# Designing a minibinder against a cyanobacterial acyltransferase

The target was an acyltransferase from Cyanobacteriota, possibly just one domain of the protein.

Target sequence: MQTAQDKKLRYQICCEKLPLAVYREVAAHLRQVEGVETGLIPQQSQHFDYTQSQVGGLWVEYSEQVNPGARQQVDRILAYYSDRFGPWEPS

The binding site was mostly helical, comprising target residues Leu20 to Val22, Arg24, Glu25, Ala28, His29, Arg31, Gln32, Arg76, Tyr80 and Phe85. Loops contributed Pro19 and Tyr50. The binder, 67 residues long, met this surface with helix 1, helix 2 and the loop after helix 2.

Starting design: SEEEVERIKRAGRIALLEAKEDLREALEKAGPDEREEIIEQFLSEYSKMAFGSKDRSRDFFLEELNQ

Every structure and binding outcome described here was computed rather than measured. Each trial changed the running best and was compared with it.

## The helices facing target Gln32 and Tyr50

Trial 1 changed Arg7 to Tyr in binder helix 1. The arginine had rested against target Gln32 and hydrogen-bonded to it through the binder's backbone. With this mutation, predicted binding fell steeply. No reliable bound arrangement emerged. A rigid ring may have fitted poorly where a flexible chain had lain.

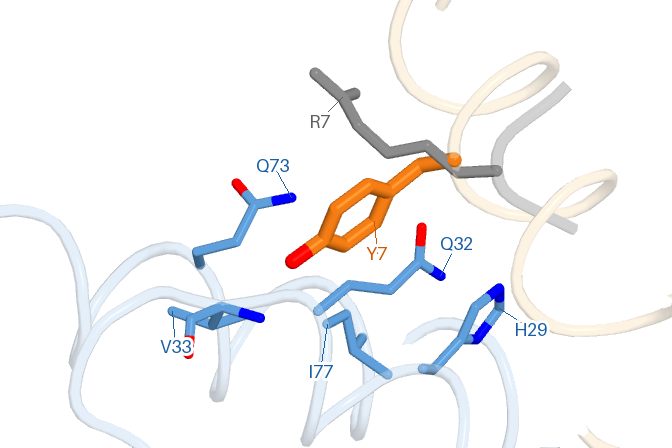
Arg7 to Tyr near target His29 and Gln32, with the old side chain gray, the new one orange and target residues blue. Only one of the repeated predictions is pictured each time, with dashes for its possible hydrogen bonds; the text goes by what most predictions agree on, which may be fewer bonds.

Trial 2 changed Gln41 to Tyr in binder helix 2, where the glutamine had only brushed target Tyr50 and Thr51. The computed result was tighter binding, and the mutation was carried forward. Tyr41 packed against both residues, probably because its broad ring offered the loop more surface. Binder Glu37 also gained packing and a hydrogen bond with target Tyr50, and binder Lys29 reached target Phe48.

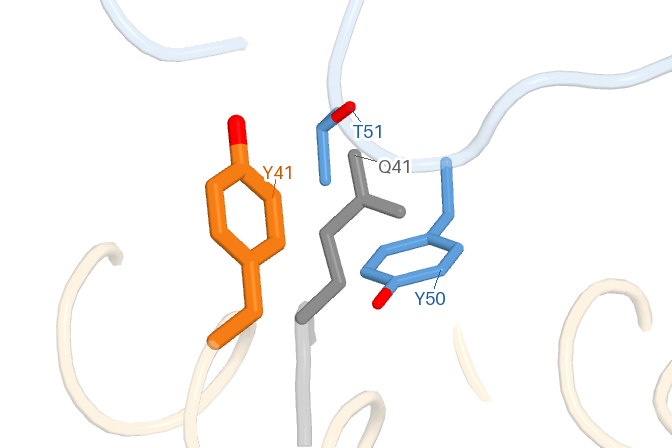
Gln41 to Tyr beside target Tyr50 and Thr51.

## Helix 1 along target Arg24 and Ala28

Trial 3 combined Glu18 to Leu with Phe42 to Tyr. Binder Glu18 had packed against target Arg24 and formed a salt bridge with it, while Phe42 had grazed target Tyr50. When the pair entered the running best, predicted binding declined sharply. Leu18 kept the packing but could not pair with the positive charge, and Tyr42 stayed marginal. The missing salt bridge was a plausible cause, though neither mutation was tested alone.

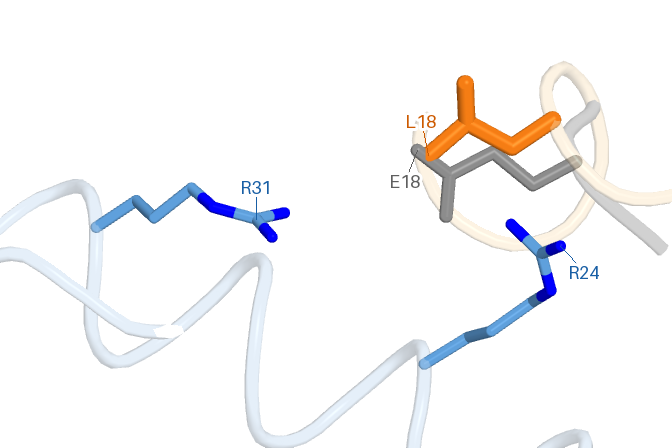
Glu18 to Leu beside target Arg24 and Arg31.

Trial 4 paired Glu18 to Lys, at the same salt bridge, with Lys48 to Glu. Binder Lys48 had lightly touched target Pro19, Val22 and Phe85. In the presence of these mutations, modelled binding appeared diminished. Lys18 still lay against target Arg24, now with a like charge, and Glu48 had no stable partner. Contacts shifted elsewhere too, with binder Glu4 losing a salt bridge to target Arg76 and binder Arg10 gaining a hydrogen bond to target Gln32. Either charge reversal could have contributed.

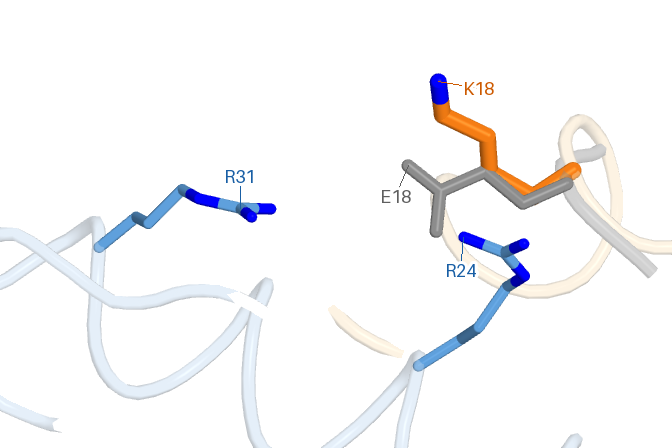
Glu18 to Lys beside target Arg24 and Arg31.

Trial 5 changed Ala11 to Gly. The binder alanine had nestled against target Glu25, Ala28 and His29. This variant showed greatly reduced predicted binding, and its placement on the target was uncertain. Glycine removes a methyl group and makes helices more flexible, so both the fit and the helix may have suffered.

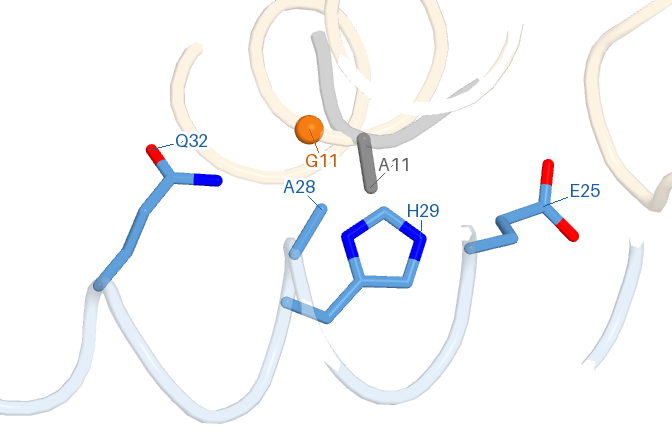
Ala11 to Gly among target Glu25, Ala28, His29 and Gln32.

## The loop after helix 2 and the surrounding helices

Trial 6 introduced Ala19 to Trp and Ala50 to His. Ala19, in binder helix 1, had skimmed target Arg24. Ala50, in the binder loop, had packed on target Tyr80 and made a backbone hydrogen bond to target Glu25. With both changes, predicted binding stayed about level, and the running best was retained. Trp19 packed against target Leu20 and Ala21, whereas His50 gave up the alanine's contacts and only brushed target Arg84. A gain may have offset a loss.

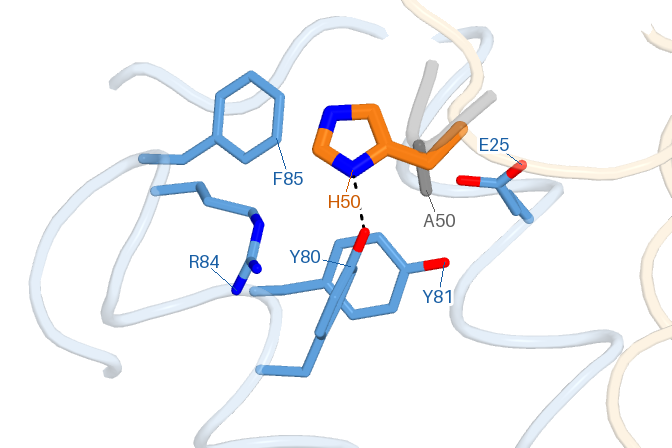
Ala50 to His near target Glu25, Tyr80 and Arg84.

Trial 7 combined Glu18 to Asp with Glu37 to Ile. Binder Glu18 had paired with target Arg24, and Glu37 had packed against and hydrogen-bonded to target Tyr50. The calculation gave much weaker binding, with no dependable model of the complex. Aspartate keeps the charge but shortens the reach, and isoleucine's side chain cannot hydrogen-bond, so either mutation could have been responsible.

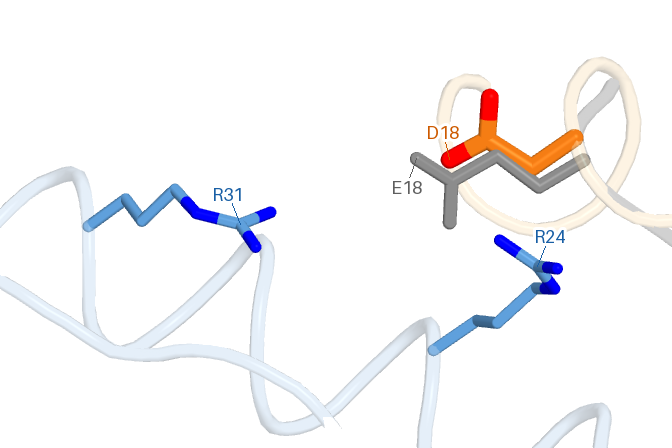
Glu18 to Asp beside target Arg24 and Arg31.

Trial 8 made Ile8 to Leu and Glu45 to Tyr. Binder Ile8 had packed against target His29 and Tyr80, and Glu45, in helix 2, against target Pro19. Once these were introduced, predicted binding declined steeply. Leu8 kept the same partners, but Tyr45 found no lasting contact. Binder Ala50 lost its hold on target Glu25 and Tyr80, and binder Lys29 left target Phe48, suggesting a wider disturbance.

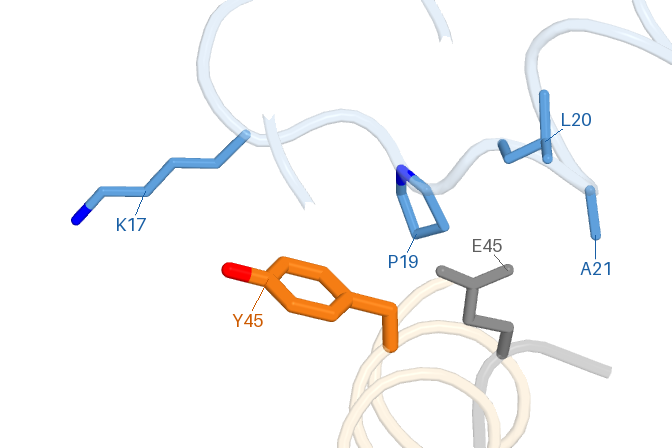
Glu45 to Tyr near target Pro19, Leu20 and Ala21.

Trial 9 tested Glu45 to Tyr alone, again replacing the side chain that lay on target Pro19. Modelled binding appeared diminished, though less than with the pair. Tyr45 packed on target Ala21, but binder Ala50 again lost its contacts. The ring may have unsettled the nearby binder loop. It also removed the carboxylate that, in the starting design, had hydrogen-bonded to the backbone of target Leu20 and Ala21.

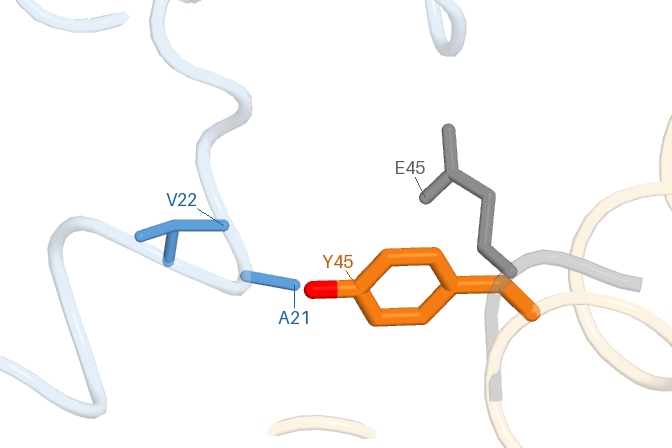
Glu45 to Tyr near target Ala21 and Val22, with the old binder laid onto the new pose.

Trial 10 changed Met49 to Val in the binder loop, where methionine had packed against target Ala21 and Glu25. The variant showed improved predicted binding and became the running best. Val49 sat against target Ala21 and Val22, so a compact hydrophobic group seemed to suit this small nonpolar patch. The gain came despite lost packing between binder Lys29 and target Phe48, and between binder Ala50 and target Tyr80.

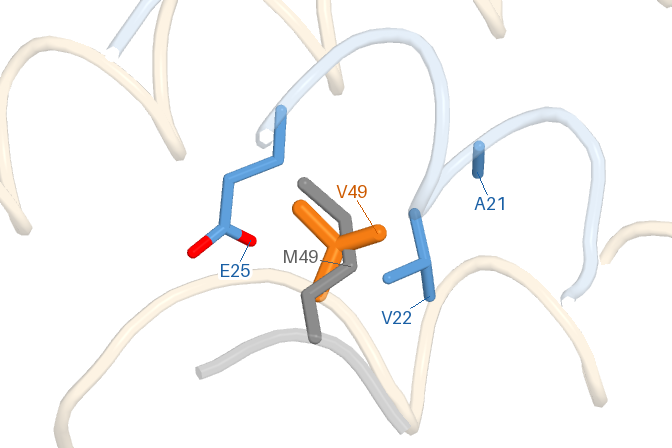
Met49 to Val beside target Ala21, Val22 and Glu25.

## Helix 1 near target Glu25 and His29

Trial 11 combined Arg7 to Tyr with Ala11 to Gln. Binder Arg7 had contacted target Gln32, and Ala11 had fitted against target Glu25, Ala28 and His29. With these mutations, predicted binding dropped heavily, and no trustworthy pose was found. Glutamine may have crowded the alanine's niche, but Tyr7 alone had done similar damage in trial 1, so the glutamine's share was unknown.

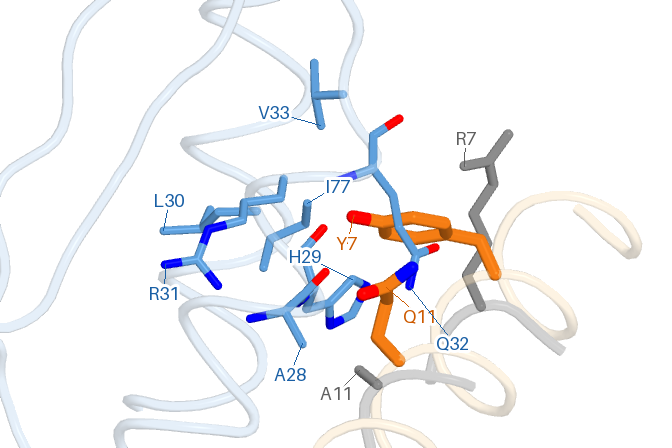
Arg7 to Tyr and Ala11 to Gln near target Ala28, His29 and Gln32, with the variant laid onto the earlier design's pose.

Trial 12 changed binder Gly12 to Tyr, at a position that had only just reached target Glu25. The computed outcome was weaker binding. Tyr12 made equally faint contact, adding bulk without a new partner, but the contacts did not explain the decline.

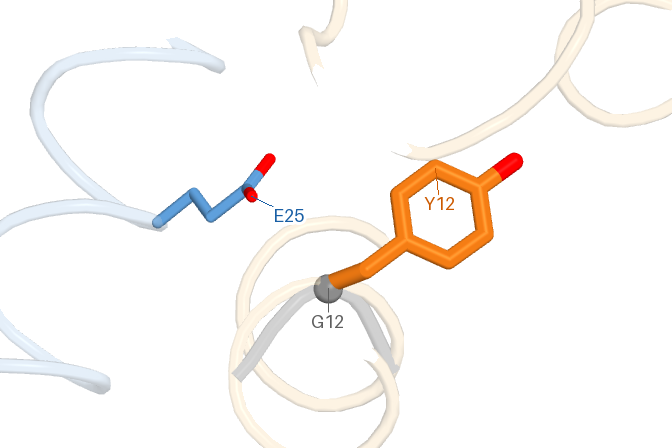
Gly12 to Tyr beside target Glu25.

## The margins of the interface and their neighbours

Trial 13 introduced Lys29 to Arg in binder helix 1 and Ser57 to Val in helix 3. Neither residue had been in steady contact with the target. When they were replaced, predicted binding improved greatly, and both mutations were carried forward. The new side chains also lacked stable target contacts. However, binder Glu45 now packed on target Ala21, binder Tyr46 hydrogen-bonded to target Arg24, and binder Lys48 packed on target Pro19. Helix 2 may have been seated better through an indirect effect, which could not be assigned to either mutation.

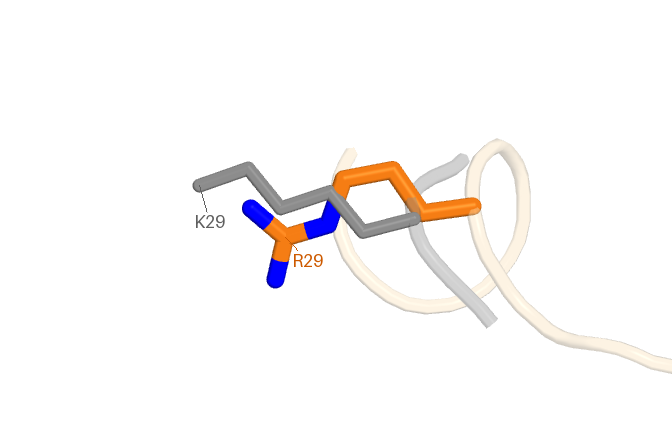
Lys29 to Arg, with the old binder laid onto the new pose and no target residue close enough to draw.

Trial 14 changed binder Ala19 to Ser, where alanine had lightly touched target Arg24. In the presence of serine, modelled binding appeared greatly diminished, and the complex could not be placed with confidence. Size seemed an unlikely cause, since tryptophan had been accommodated in trial 6, albeit with another mutation. The position may have needed a nonpolar residue, or one more favorable to a helix.

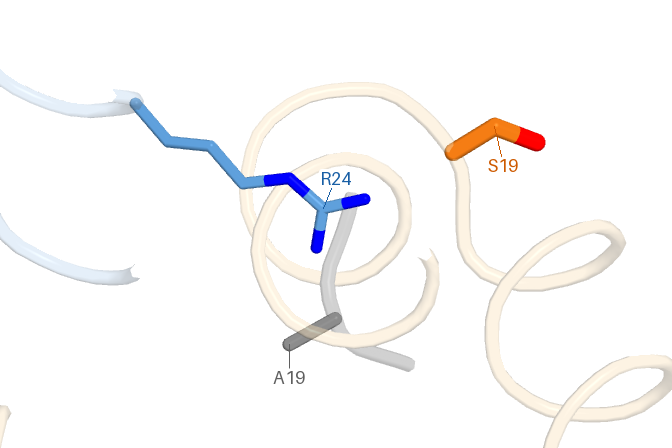
Ala19 to Ser near target Arg24, with the variant laid onto the earlier design's pose.

Trial 15 changed Val5 to Ala early in binder helix 1, where valine had made no lasting target contact. This variant showed reduced predicted binding. Ala5 had no partner either, yet the distant binder Glu45 lost its hydrogen bonds to the backbone of target Leu20 and Ala21, along with its packing on Ala21. The smaller residue may have subtly altered the binder's shape.

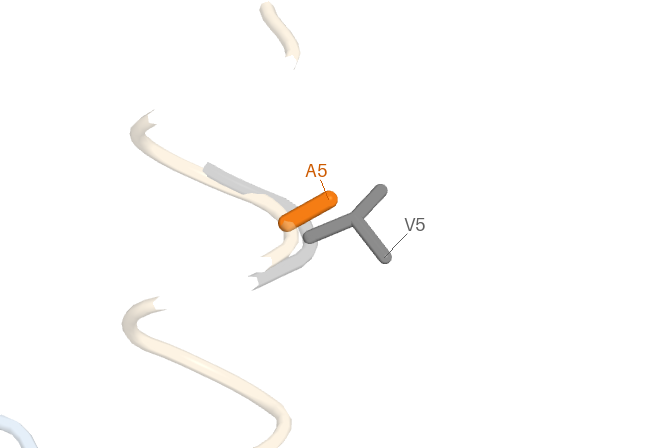
Val5 to Ala, with no target residue close enough to draw.

Trial 16 made Ile8 to Leu alone, replacing the binder side chain that lay against target His29 and Tyr80. Predicted binding stayed essentially where it was, and isoleucine was retained. Leu8 kept both partners, as suited a hydrophobic residue of equal size. This pointed toward Tyr45 as the main liability in trial 8, although the running best had since changed.

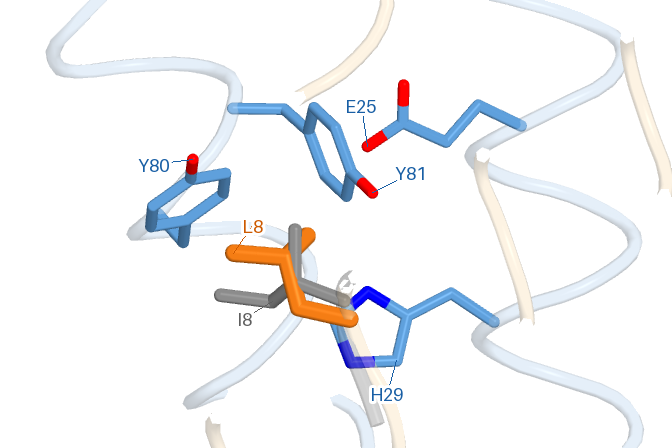
Ile8 to Leu beside target His29 and Tyr80.

Trial 17 combined Arg10 to Ile with Leu27 to Ile, both in binder helix 1. Arg10 had grazed target Gln32, and Leu27 had made no stable target contact. The pair was computed to bind much more weakly. Neither position changed its contacts, but binder Glu45 lost its packing and hydrogen bond with target Ala21, while binder Arg29 gained packing on target Phe48. Isoleucine branches close to the backbone and may have strained the helix, though the mutations were not separated.

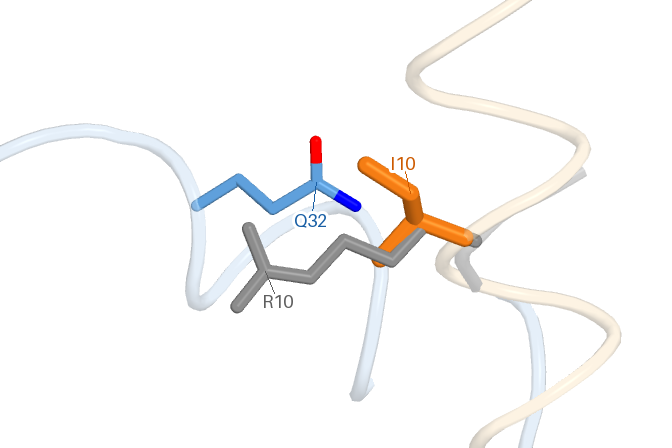
Arg10 to Ile beside target Gln32.

## The whole interface

The best design came from trial 13 and carried Lys29 to Arg, Gln41 to Tyr, Met49 to Val and Ser57 to Val. It was predicted to bind far better than the starting design, with a confidently modelled interface.

Final design: SEEEVERIKRAGRIALLEAKEDLREALERAGPDEREEIIEYFLSEYSKVAFGSKDRVRDFFLEELNQ

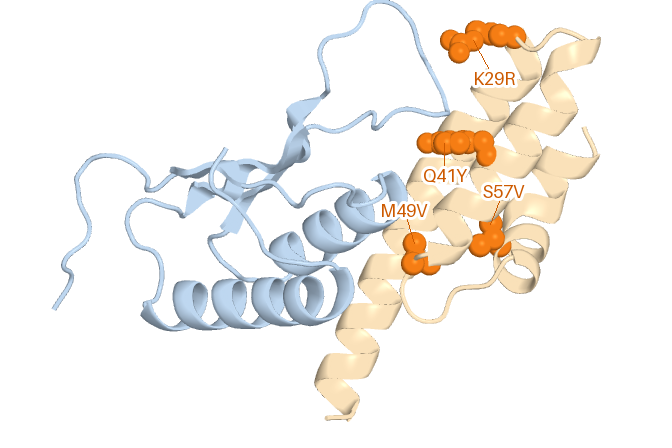
The final complex, with the target pale blue, the binder pale orange and the side chains that differ from the start as orange spheres.

Along binder helix 1, the predictions favored Arg7 against target Gln32, isoleucine or leucine at position 8 against target His29 and Tyr80, and a small Ala11 against target Glu25, Ala28 and His29. Binder Ile14 and Ala15 extended this packing but were never varied. Binder Glu18 and Asp22 supplied negative charge to target Arg24, and every variant that replaced Glu18 fared worse, although each carried a second mutation.

On helix 2, the predictions favored an aromatic Tyr41, which joined Ile38 against target Tyr50, and Glu45 bonding to the backbone of target Leu20 and Ala21. Binder Tyr46 and Lys48 added contacts with target Arg24 and Pro19. In the binder loop, compact Val49 was preferred against target Ala21, beside the backbone hydrogen bond from Ala50 to target Glu25.

The predictions argued against tyrosine at binder positions 7, 12 and 45, glycine at 11, serine at 19 and alanine at 5. They also favored keeping Arg29 and Val57 together, since residues with no steady target contact could still influence how the binder was modelled to sit.